Mutational analysis of a nanobody designed against a bacterial transmembrane anchor protein

The target is a bacterial transmembrane anchor protein, possibly a single domain of it, with the sequence: MIANEAPFQTKEMMLVLQPNEGAEIKAAMREGDSFVFTWKAEGGAVNFDMHGEPPNAGDQFSSYWRDREQTAAHGNFIAPFDGAHGWYWSNKGTQPVTVIVRVSGFFEKLYRP

The starting binder is a nanobody of 118 residues: QVQLVESGGGLVRPGGSLRLSCAASGSTSSIRFMGWYRQAPGKQRELVARIGYHLTTEYADSVKGRFTISRDNAKNAVYLQMNSLKPEDTAVYYCNAQLGYTSDDTYWGQGTQVTVSS

Computed backbone of the complex, before any changes:
């Protein structure tokens, strides 16, 4: 196992999505950095796409996991390349939905783009 | 919410050209992809061309070399230059915008008719 340069950390972030809104949370990571994550949606279900974007890649991205009408997901992630890796959630319901994501592991920062 | 308005359709003879335009209004910041789909009577809607915010393009095989998609991010507009038109290009052309990474964050225009006929 290659030792990571980023410190181990745990971060939590929250989004409120009105009906028909979508938003992202991303982690800045180097290739080989890893984290475990959990997110949950309160107030309704969301559609999501978990993906990565290399720096300066234009419109390119790599989708890792997508699903519809979910209220939670959990997993391990190892960054396959330097870049921004994270989630997009969308609320296609009729009520506001709060998404809370918690990430533990090695990354530079967790942020809203 | 995003509203899309197409223009530029019409009747043209085979071999002719048309330029389609689509303007987006409303909550347009973060439109990741814009594009054009078409649907002929009795057929399924199909992708014609798609362009990302950073101008990466994708075309259906049937239009490569004849159609060119372009995008003006300042105007939130997308354009389709259609050259060397063929009767099989006859369809209603729909503008499409995708705000996120999933197909369910998409918006559609009302469509504009393109007819290629002698």
């Amino acid at each position: 196992m290659i030792a990571n340069e980023a410190p181990f950390q745990t971060k939590e972030m929250m989004l409120v999505l009105q009906p028909n809104e979508g938003a992202e949370i991303k982690a800045a990571m180097r290739e080989g950095d890893s984290f475990v994550f959990t997110w949950k949606a309160e107030g309704g279900a969301v559609n999501f796409d978990m993906h990565g974007e290399p720096p300066n890649a234009g419109d390119q991205f790599s989708s890792y996991w997508r699903d519809r009408e979910q209220t939670a997901a959990h997993g391990n992630f190892i960054a396959p390349f330097d870049g921004a890796h994270g989630w997009y959630w969308s609320n296609k319901g009729t009520q506001p939905v709060t998404v809370i994501v918690r990430v533990s592991g090695f990354f530079e920062k967790l942020y809203r783009p | 919410q995003v509203q899309l308005v197409e223009s530029g359709g019409g009747l043209v003879r085979p071999g002719g050209s048309l330029r389609l335009s689509c303007a987006a209004s409303g909550s347009t910041s973060s439109i990741r992809f814009m594009g054009w789909y078409r649907q002929a009577p009795g057929k399924q809607r199909e992708l014609v061309a798609r362009i990302g915010y950073h101008l990466t393009t994708e075309y259906a095989d049937s239009v490569k070399g004849r159609f060119t998609i372009s995008r003006d991010n300042a105007k939130n507009a997308v354009y389709l230059q259609m050259n060397s038109l063929k009767p099989e290009d006859t369809a209603v052309y729909y503008c499409n915008a995708q705000l996120g990474y999933t197909s369910d964050d998409t918006y559609w225009g009302q469509g504009t008719q393109v007819t290629v006929s002698s």

Numbering runs sequentially along each chain and follows no antibody scheme. The site on the target comprises Asn20, Gly22, Glu24, Lys26, Asp49, His51, Glu53, Arg66, Arg68 and Tyr88 in strands, and Gly58, Asp59, Phe61 and Lys92 in loops. At the start, the binder's CDR2 loop lies along the target's Asp59, CDR1 forms a salt bridge from Arg32 to the target's Glu53, and CDR3 reaches across the strands. Nothing has been tested at the bench: all structures and effects on binding are a model's predictions. Each variant is made from, and compared with, the best design so far, called the incumbent.

The first variant carries Y53E in CDR2, where Tyr53 hydrogen-bonds through its backbone to the target's Asp59. The predicted grip on the target neither tightens nor loosens appreciably, and the incumbent stays. The glutamate keeps that bond, which suggests that the main chain matters more here than the side chain. Elsewhere, the binder's Thr102 gains contact with the target's Tyr88, and its Tyr101 loses a hydrogen bond to the target's Glu24.

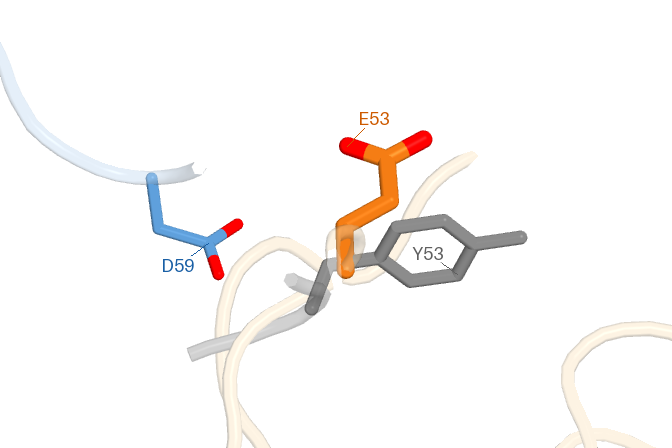
Y53E beside the target's Asp59, with the old side chain in gray, the new one in orange and target residues in blue. In every panel, a dashed line is a polar contact in that particular model; the text goes by what most predictions agree on, which may be fewer bonds.

The next variant combines F33W and Y101K. Phe33, in CDR1, rests against the target's Asp59. Tyr101, in CDR3, hydrogen-bonds to the target's Glu24 and Glu53 and lies against Glu24, Asp49, His51, Phe61 and Tyr88. Given these mutations, the variant is expected to fall short of the incumbent, and it cannot be placed reliably on the target. Lysine might seem suited to so acidic a patch, but it lacks the broad ring that fills it. That loss is a plausible cause, although the bulkier tryptophan may contribute.

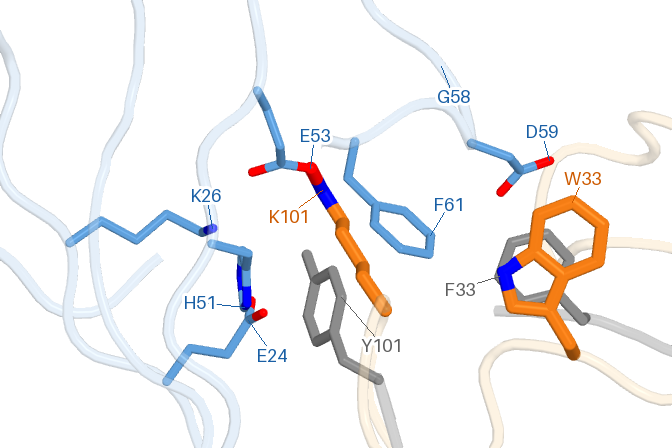
Y101K and F33W with the target's Glu24, Glu53, Asp59, Phe61 and neighbouring residues.

G52N adds a side chain in CDR2, where Gly52 only grazes the target's Asp59. The predicted verdict is an impaired binder, with no dependable binding geometry. Glycine may be needed to leave room for the target's loop, or to let CDR2 take its shape.

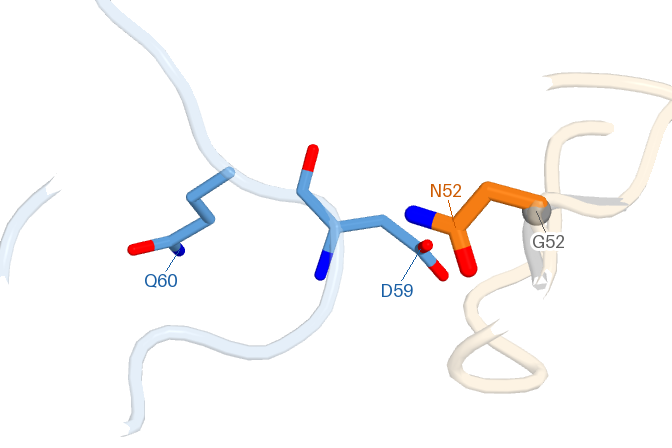
G52N, laid onto the earlier design's pose, with the target's Asp59 and Gln60.

D105R reverses a charge in CDR3. Asp105 forms a salt bridge with the target's Lys92, and both touches and hydrogen-bonds to its Tyr88. Following the mutation, the complex is predicted to be less stable, and its arrangement becomes uncertain. Arginine would put a positive charge beside the target's lysine, probably turning attraction into repulsion.

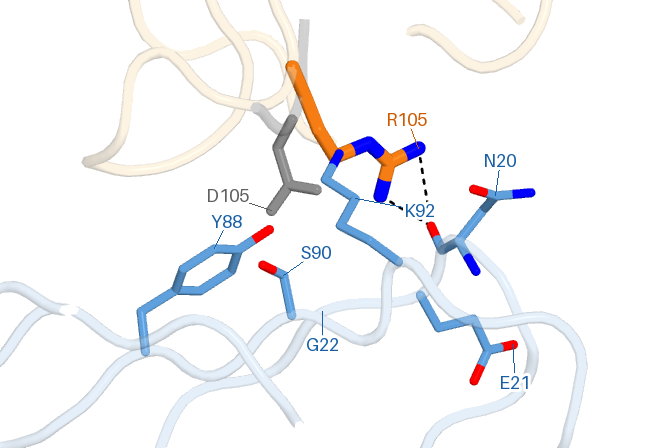
D105R with the target's Tyr88, Lys92 and surrounding residues.

D104R and D105I together replace Asp105 and its neighbour. Asp104 forms a salt bridge with the target's Arg68, hydrogen-bonds to Asn47, and meets Lys92 through a backbone hydrogen bond and close contact. Predicted binding moves sharply downward, and no trustworthy pose emerges. Removing both acids and adding a base probably sets the loop at odds with this positive part of the target, though each mutation's share is unknown.

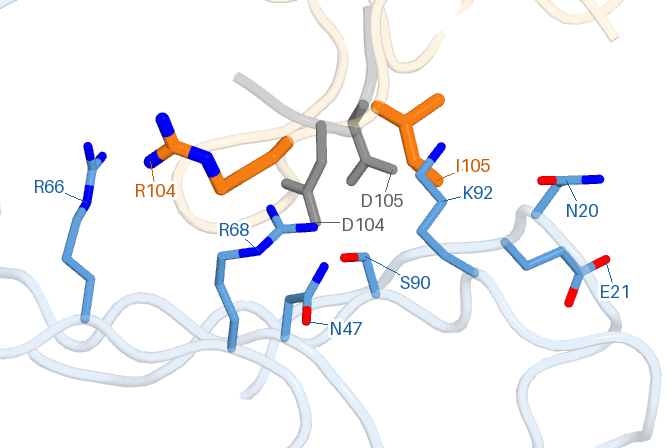
D104R and D105I, laid onto the earlier design's pose, near the target's Asn47, Arg68 and Lys92.

F33Y and G52S each enlarge a residue beside the target's Asp59, which Phe33 leans on and Gly52 just reaches. The modelled grip loosens, and the binder's placement is unresolved. The result agrees with a need for glycine at position 52, but the hydroxyl added at position 33 cannot be excluded as a cause.

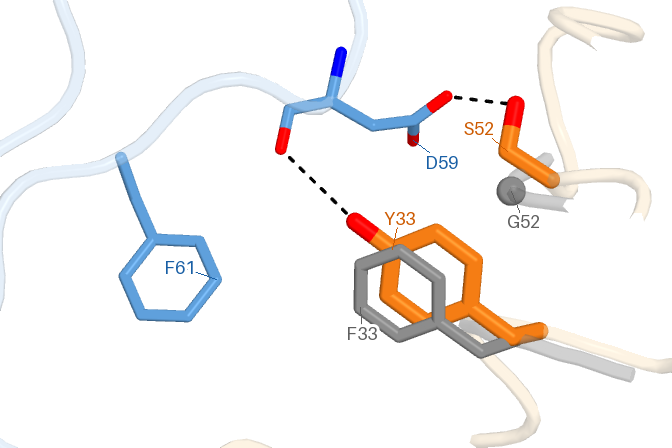
F33Y and G52S with the target's Asp59 and Phe61.

Y53I and H54K alter adjacent CDR2 residues. Both Tyr53 and His54 make backbone hydrogen bonds to the target's Asp59, and His54 also lies against Gly58 and Asp59. This variant is expected to surpass the incumbent, and both mutations are carried forward. The new residues keep the old contacts, while the binder's Arg32 and Thr56 gain hydrogen bonds to the backbone of the target's Asp59. The loop may sit more snugly, and lysine may suit the nearby acid, although no salt bridge appears and neither mutation can be credited alone.

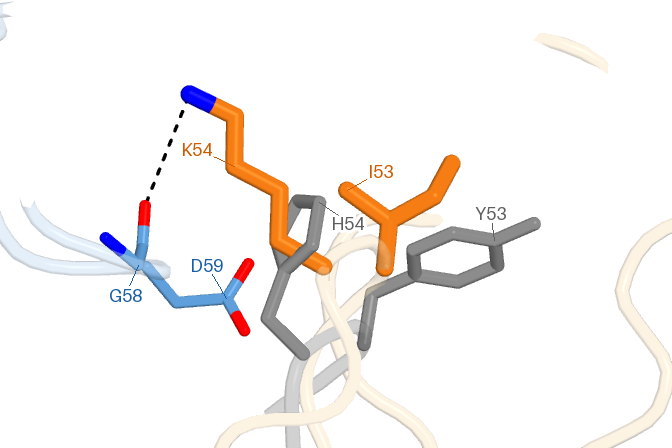
H54K and Y53I with the target's Gly58 and Asp59.

G100V and Y107K change CDR3 residues at the margin of the interface: Gly100 brushes the target's Tyr88, and Tyr107 its Asn20. The model judges this an impaired binder and finds no convincing pose for it. Such faint contacts explain little, but a branched valine could distort the loop just before the binder's Tyr101.

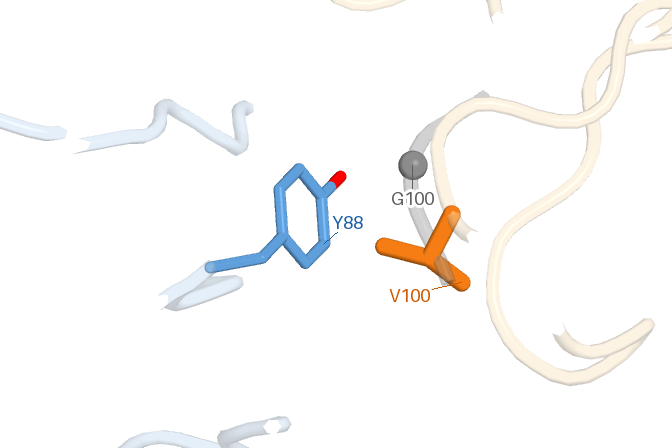
G100V beside the target's Tyr88.

The following variant pairs K54N with Y107Q. Lys54 lies along the target's Gly58 and Asp59, bonding to the latter through its backbone, and Tyr107 is marginally in contact with the target's Asn20. The complex is predicted to be less stable. Yet Asn54 keeps the lysine's contacts and adds hydrogen bonds to the target's Asp59 and the backbone of Gly58, while Gln107 has no lasting partner. The contacts do not explain the decline, which might reflect the lost positive charge or a structural role for Tyr107.

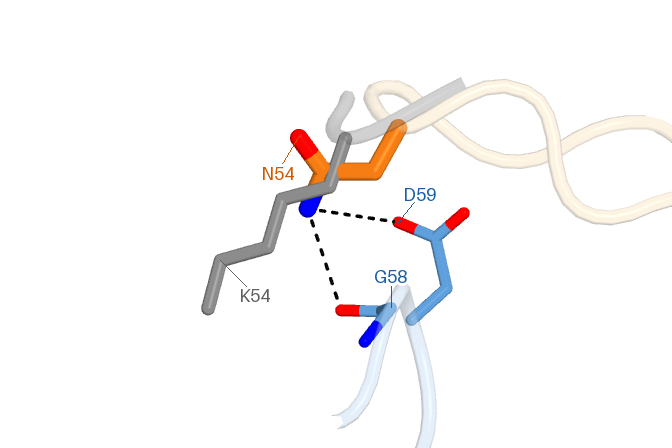
K54N with the target's Gly58 and Asp59.

L55G and L99K replace a leucine in each of two loops. Leu55, in CDR2, makes a backbone hydrogen bond to the target's Asp59, and Leu99, in CDR3, hardly reaches its Tyr88. The direction of predicted binding is upward, and this variant becomes the incumbent. Gly55 retains the backbone bond, and Lys99 hydrogen-bonds to the backbone of the target's Asn20. The binder's Gln1 also settles against that asparagine, while Asp105 loses its hydrogen bond to the target's Tyr88. The long lysine plausibly supplies a new anchor, though glycine may also ease the CDR2 turn.

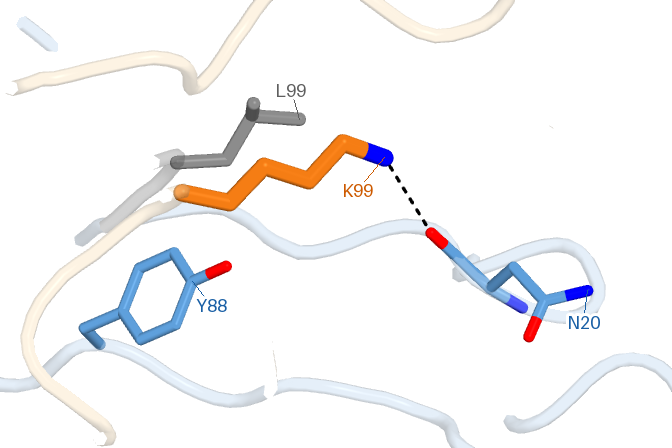
L99K with the target's Asn20 and Tyr88.

T56Y changes a CDR2 residue closely engaged with the target's Asp59. Thr56 touches it and hydrogen-bonds to both its side chain and its backbone. The computed grip loosens. Tyr56 lies against the target's Gly58 and Asp59 and keeps its own backbone bond, but the other hydrogen bonds disappear. A short hydroxyl-bearing side chain seems to fit here in a way that a large ring cannot.

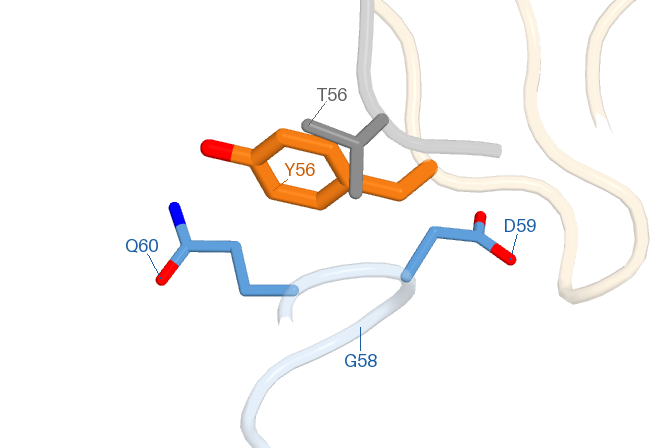
T56Y with the target's Gly58, Asp59 and Gln60.

T56H replaces the same threonine at the target's Asp59, this time alongside G100L, at the glycine that skims the target's Tyr88. The variant is expected to fall far short of the incumbent, and its position on the target is ill defined. Histidine probably fails to reproduce the threonine's bonds, and leucine may crowd CDR3, but their effects cannot be separated.

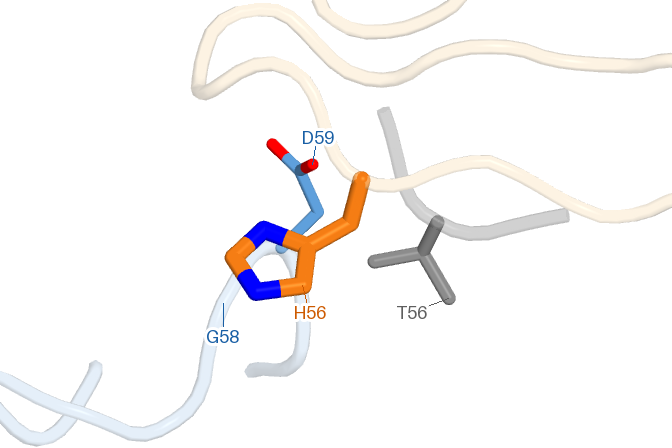
T56H with the target's Gly58 and Asp59.

F33K exchanges the CDR1 ring that rests on the target's Asp59 for a flexible base. The predicted verdict is a roughly equivalent binder, and the mutation is not kept. Lys33 makes no persistent contact with the target, despite the nearby acid. The phenylalanine's contact therefore appears to contribute little.

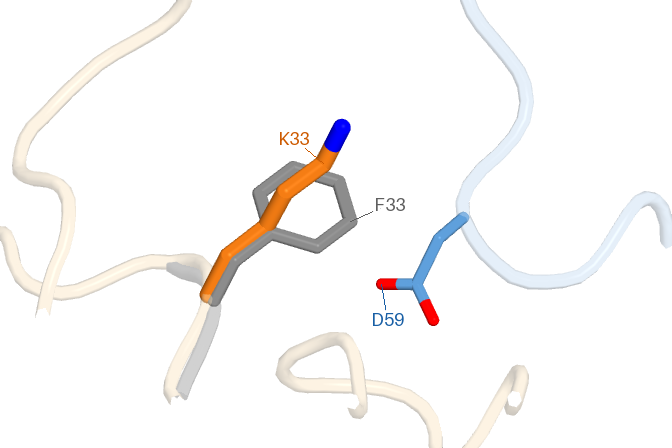
F33K beside the target's Asp59.

D105E lengthens the acid that forms a salt bridge with the target's Lys92. The modelled complex is about equally stable, so the incumbent stands. Glu105 preserves the bridge, lies against the lysine and hydrogen-bonds to the target's Tyr88. Taken with D105R, this suggests that charge matters more than length here.

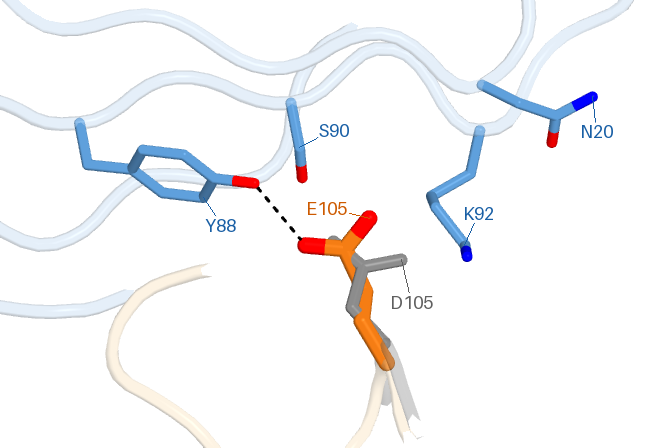
D105E with the target's Asn20, Tyr88, Ser90 and Lys92.

G52T places a branched side chain at the glycine that lightly touches the target's Asp59. Predicted binding turns steeply downward, with no reliable pose. Every variant with a side chain here has fared worse, which points to a constraint of space or backbone shape.

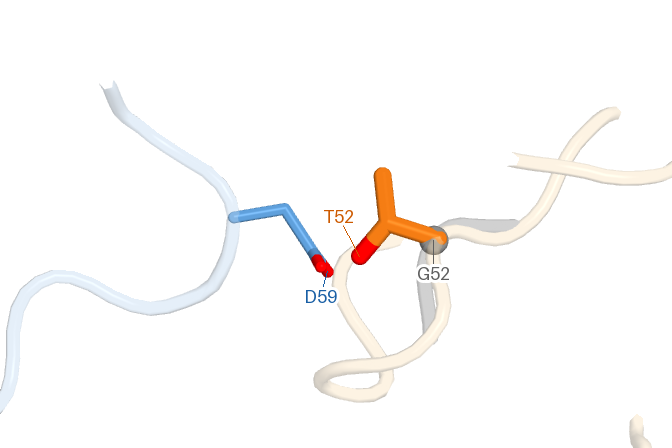
G52T, laid onto the earlier design's pose, beside the target's Asp59.

D104Y replaces an aspartate that, in the present incumbent, only grazes the target's Arg68. The predicted grip is essentially unchanged, and the mutation is set aside. Tyr104 spreads over the target's Asn47, Asp67 and Arg68. The binder's Phe33 and Thr102 gain contact with the target's Phe61 and Asp49, respectively, while Gln1 parts from the target's Asn20. Gains and losses may cancel, and an acid seems dispensable at position 104 in this setting.

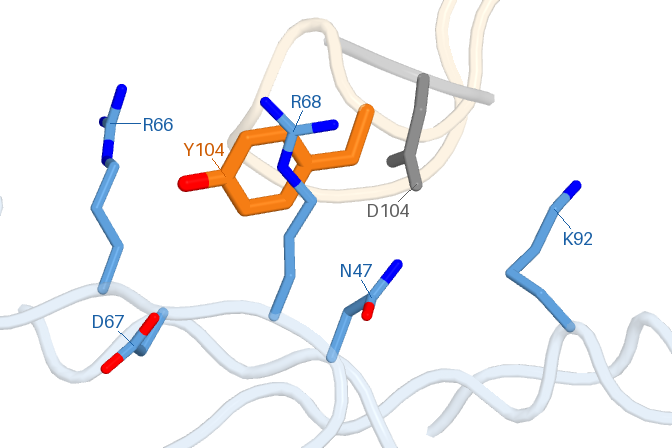
D104Y with the target's Asn47, Asp67, Arg68 and nearby residues.

Y101N and Y107L remove two CDR3 tyrosines. Tyr101 now hydrogen-bonds to the target's Glu24, His51 and Glu53 and also covers Asp49, Phe61 and Tyr88, whereas Tyr107 just brushes the target's Lys92. The variant is expected to bind less well than the incumbent. Asn101 hydrogen-bonds to the target's Asp49 and His51 but lies against only His51 and Phe61, and Leu107 finds no steady partner. The binder's Asp105 regains its bond to the target's Tyr88, and Arg32 pairs with the target's Glu24 while approaching the like charge of Lys26. The smaller footprint at position 101 is the likeliest cause, although Y107L may share in it.

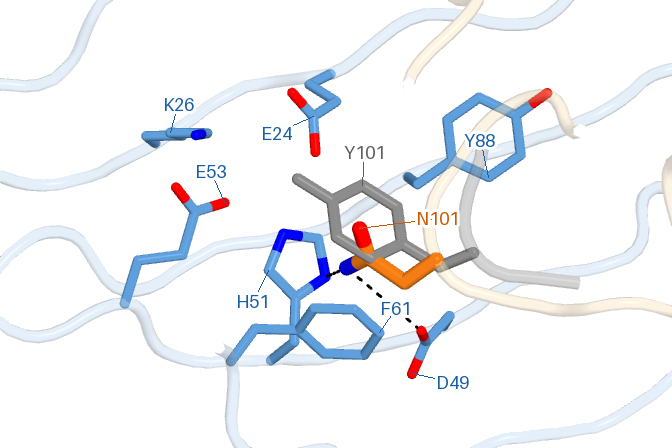
Y101N among the target's Glu24, Asp49, His51, Glu53, Phe61 and Tyr88.

T102D introduces an acid in CDR3, where Thr102 makes only glancing contact with the target's Asp49. The model predicts an improved binder, which becomes the incumbent. Asp102 forms a salt bridge with the target's Arg68, the probable source of the gain. The binder's Ser30 also meets the target's Gly22, while Lys99 comes close to the like charge of the target's Lys92.

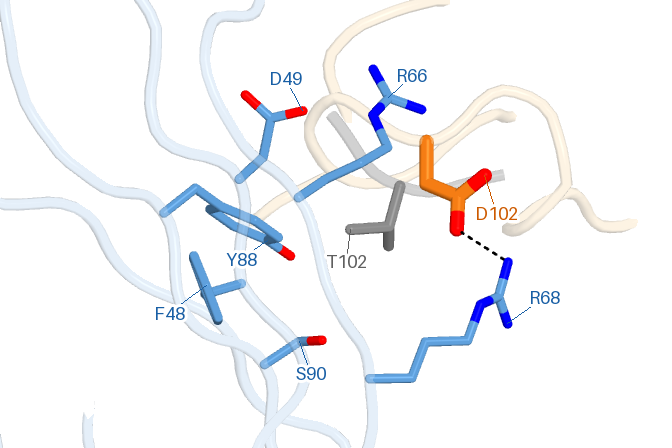
T102D with the target's Asp49, Arg66, Arg68 and neighbouring residues.

K99G removes the lysine that hydrogen-bonds to the backbone of the target's Asn20 and sits near its Lys92. The complex is predicted to be much less stable, and the mutation is rejected. Gly99 has no sustained contact, Gln1 loses the target's Asn20, and Ser30 leaves the target's Gly22. New hydrogen bonds from the binder's Gly100 backbone to the target's Arg66, and from Asp102 to the target's Asn47, do not compensate. The lysine's anchorage apparently outweighs any repulsion, although a second consecutive glycine may also make CDR3 too flexible.

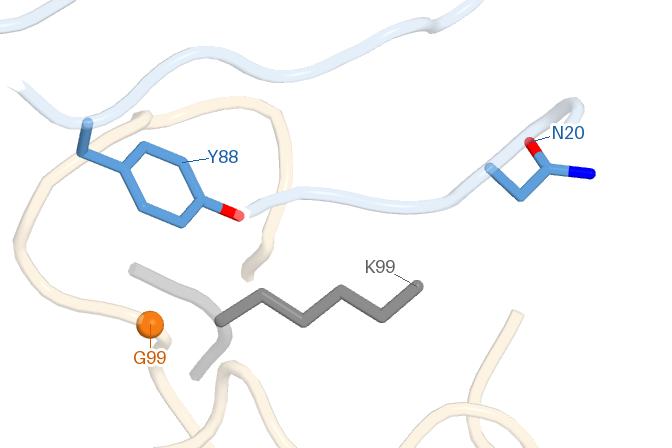
K99G with the target's Asn20 and Tyr88.

The best design overall carries Y53I, H54K, L55G, L99K and T102D. It is predicted to bind far better than the starting nanobody, and its interface is modelled with confidence. Its sequence is: QVQLVESGGGLVRPGGSLRLSCAASGSTSSIRFMGWYRQAPGKQRELVARIGIKGTTEYADSVKGRFTISRDNAKNAVYLQMNSLKPEDTAVYYCNAQKGYDSDDTYWGQGTQVTVSS

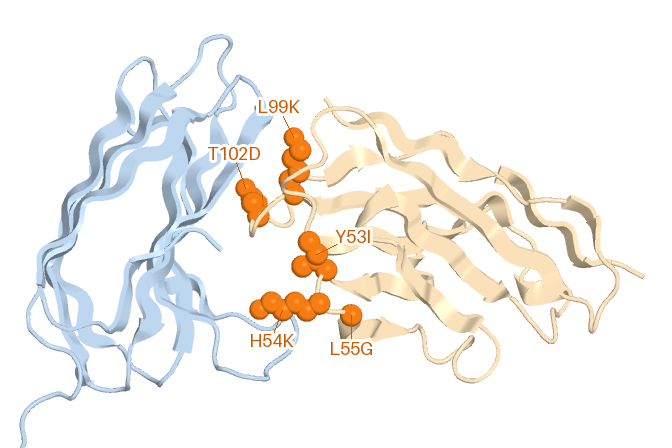
The final complex, with the target in pale blue, the binder in pale orange and side chains that differ from the start as orange spheres.

The predictions favor a binder that holds the target's Asp59 loop with the backbone of residues 53 to 56, supported by glycine at 52 and the small hydroxyl side chain of threonine at 56. Positions 33 and 53 are more permissive. Lysine at 54 and glycine at 55 belong to improved variants, though neither was tested alone. On the strands, the favored arrangement has Arg32 paired with the target's Glu53, tyrosine at 101 filling the patch around the target's Glu24, His51 and Phe61, and lysine at 99 reaching the backbone of the target's Asn20. The target's Arg68 and Lys92 are best met by acids at binder positions 102 and 105, while 104 accepts aspartate or tyrosine.

The predictions argue against any of the side chains tried at 52, rings at 56, a positive charge at 105 and glycine at 99. Bulk at 100 and loss of Tyr101 or Tyr107 are also disfavored, with less certainty, because each was tried only alongside another mutation.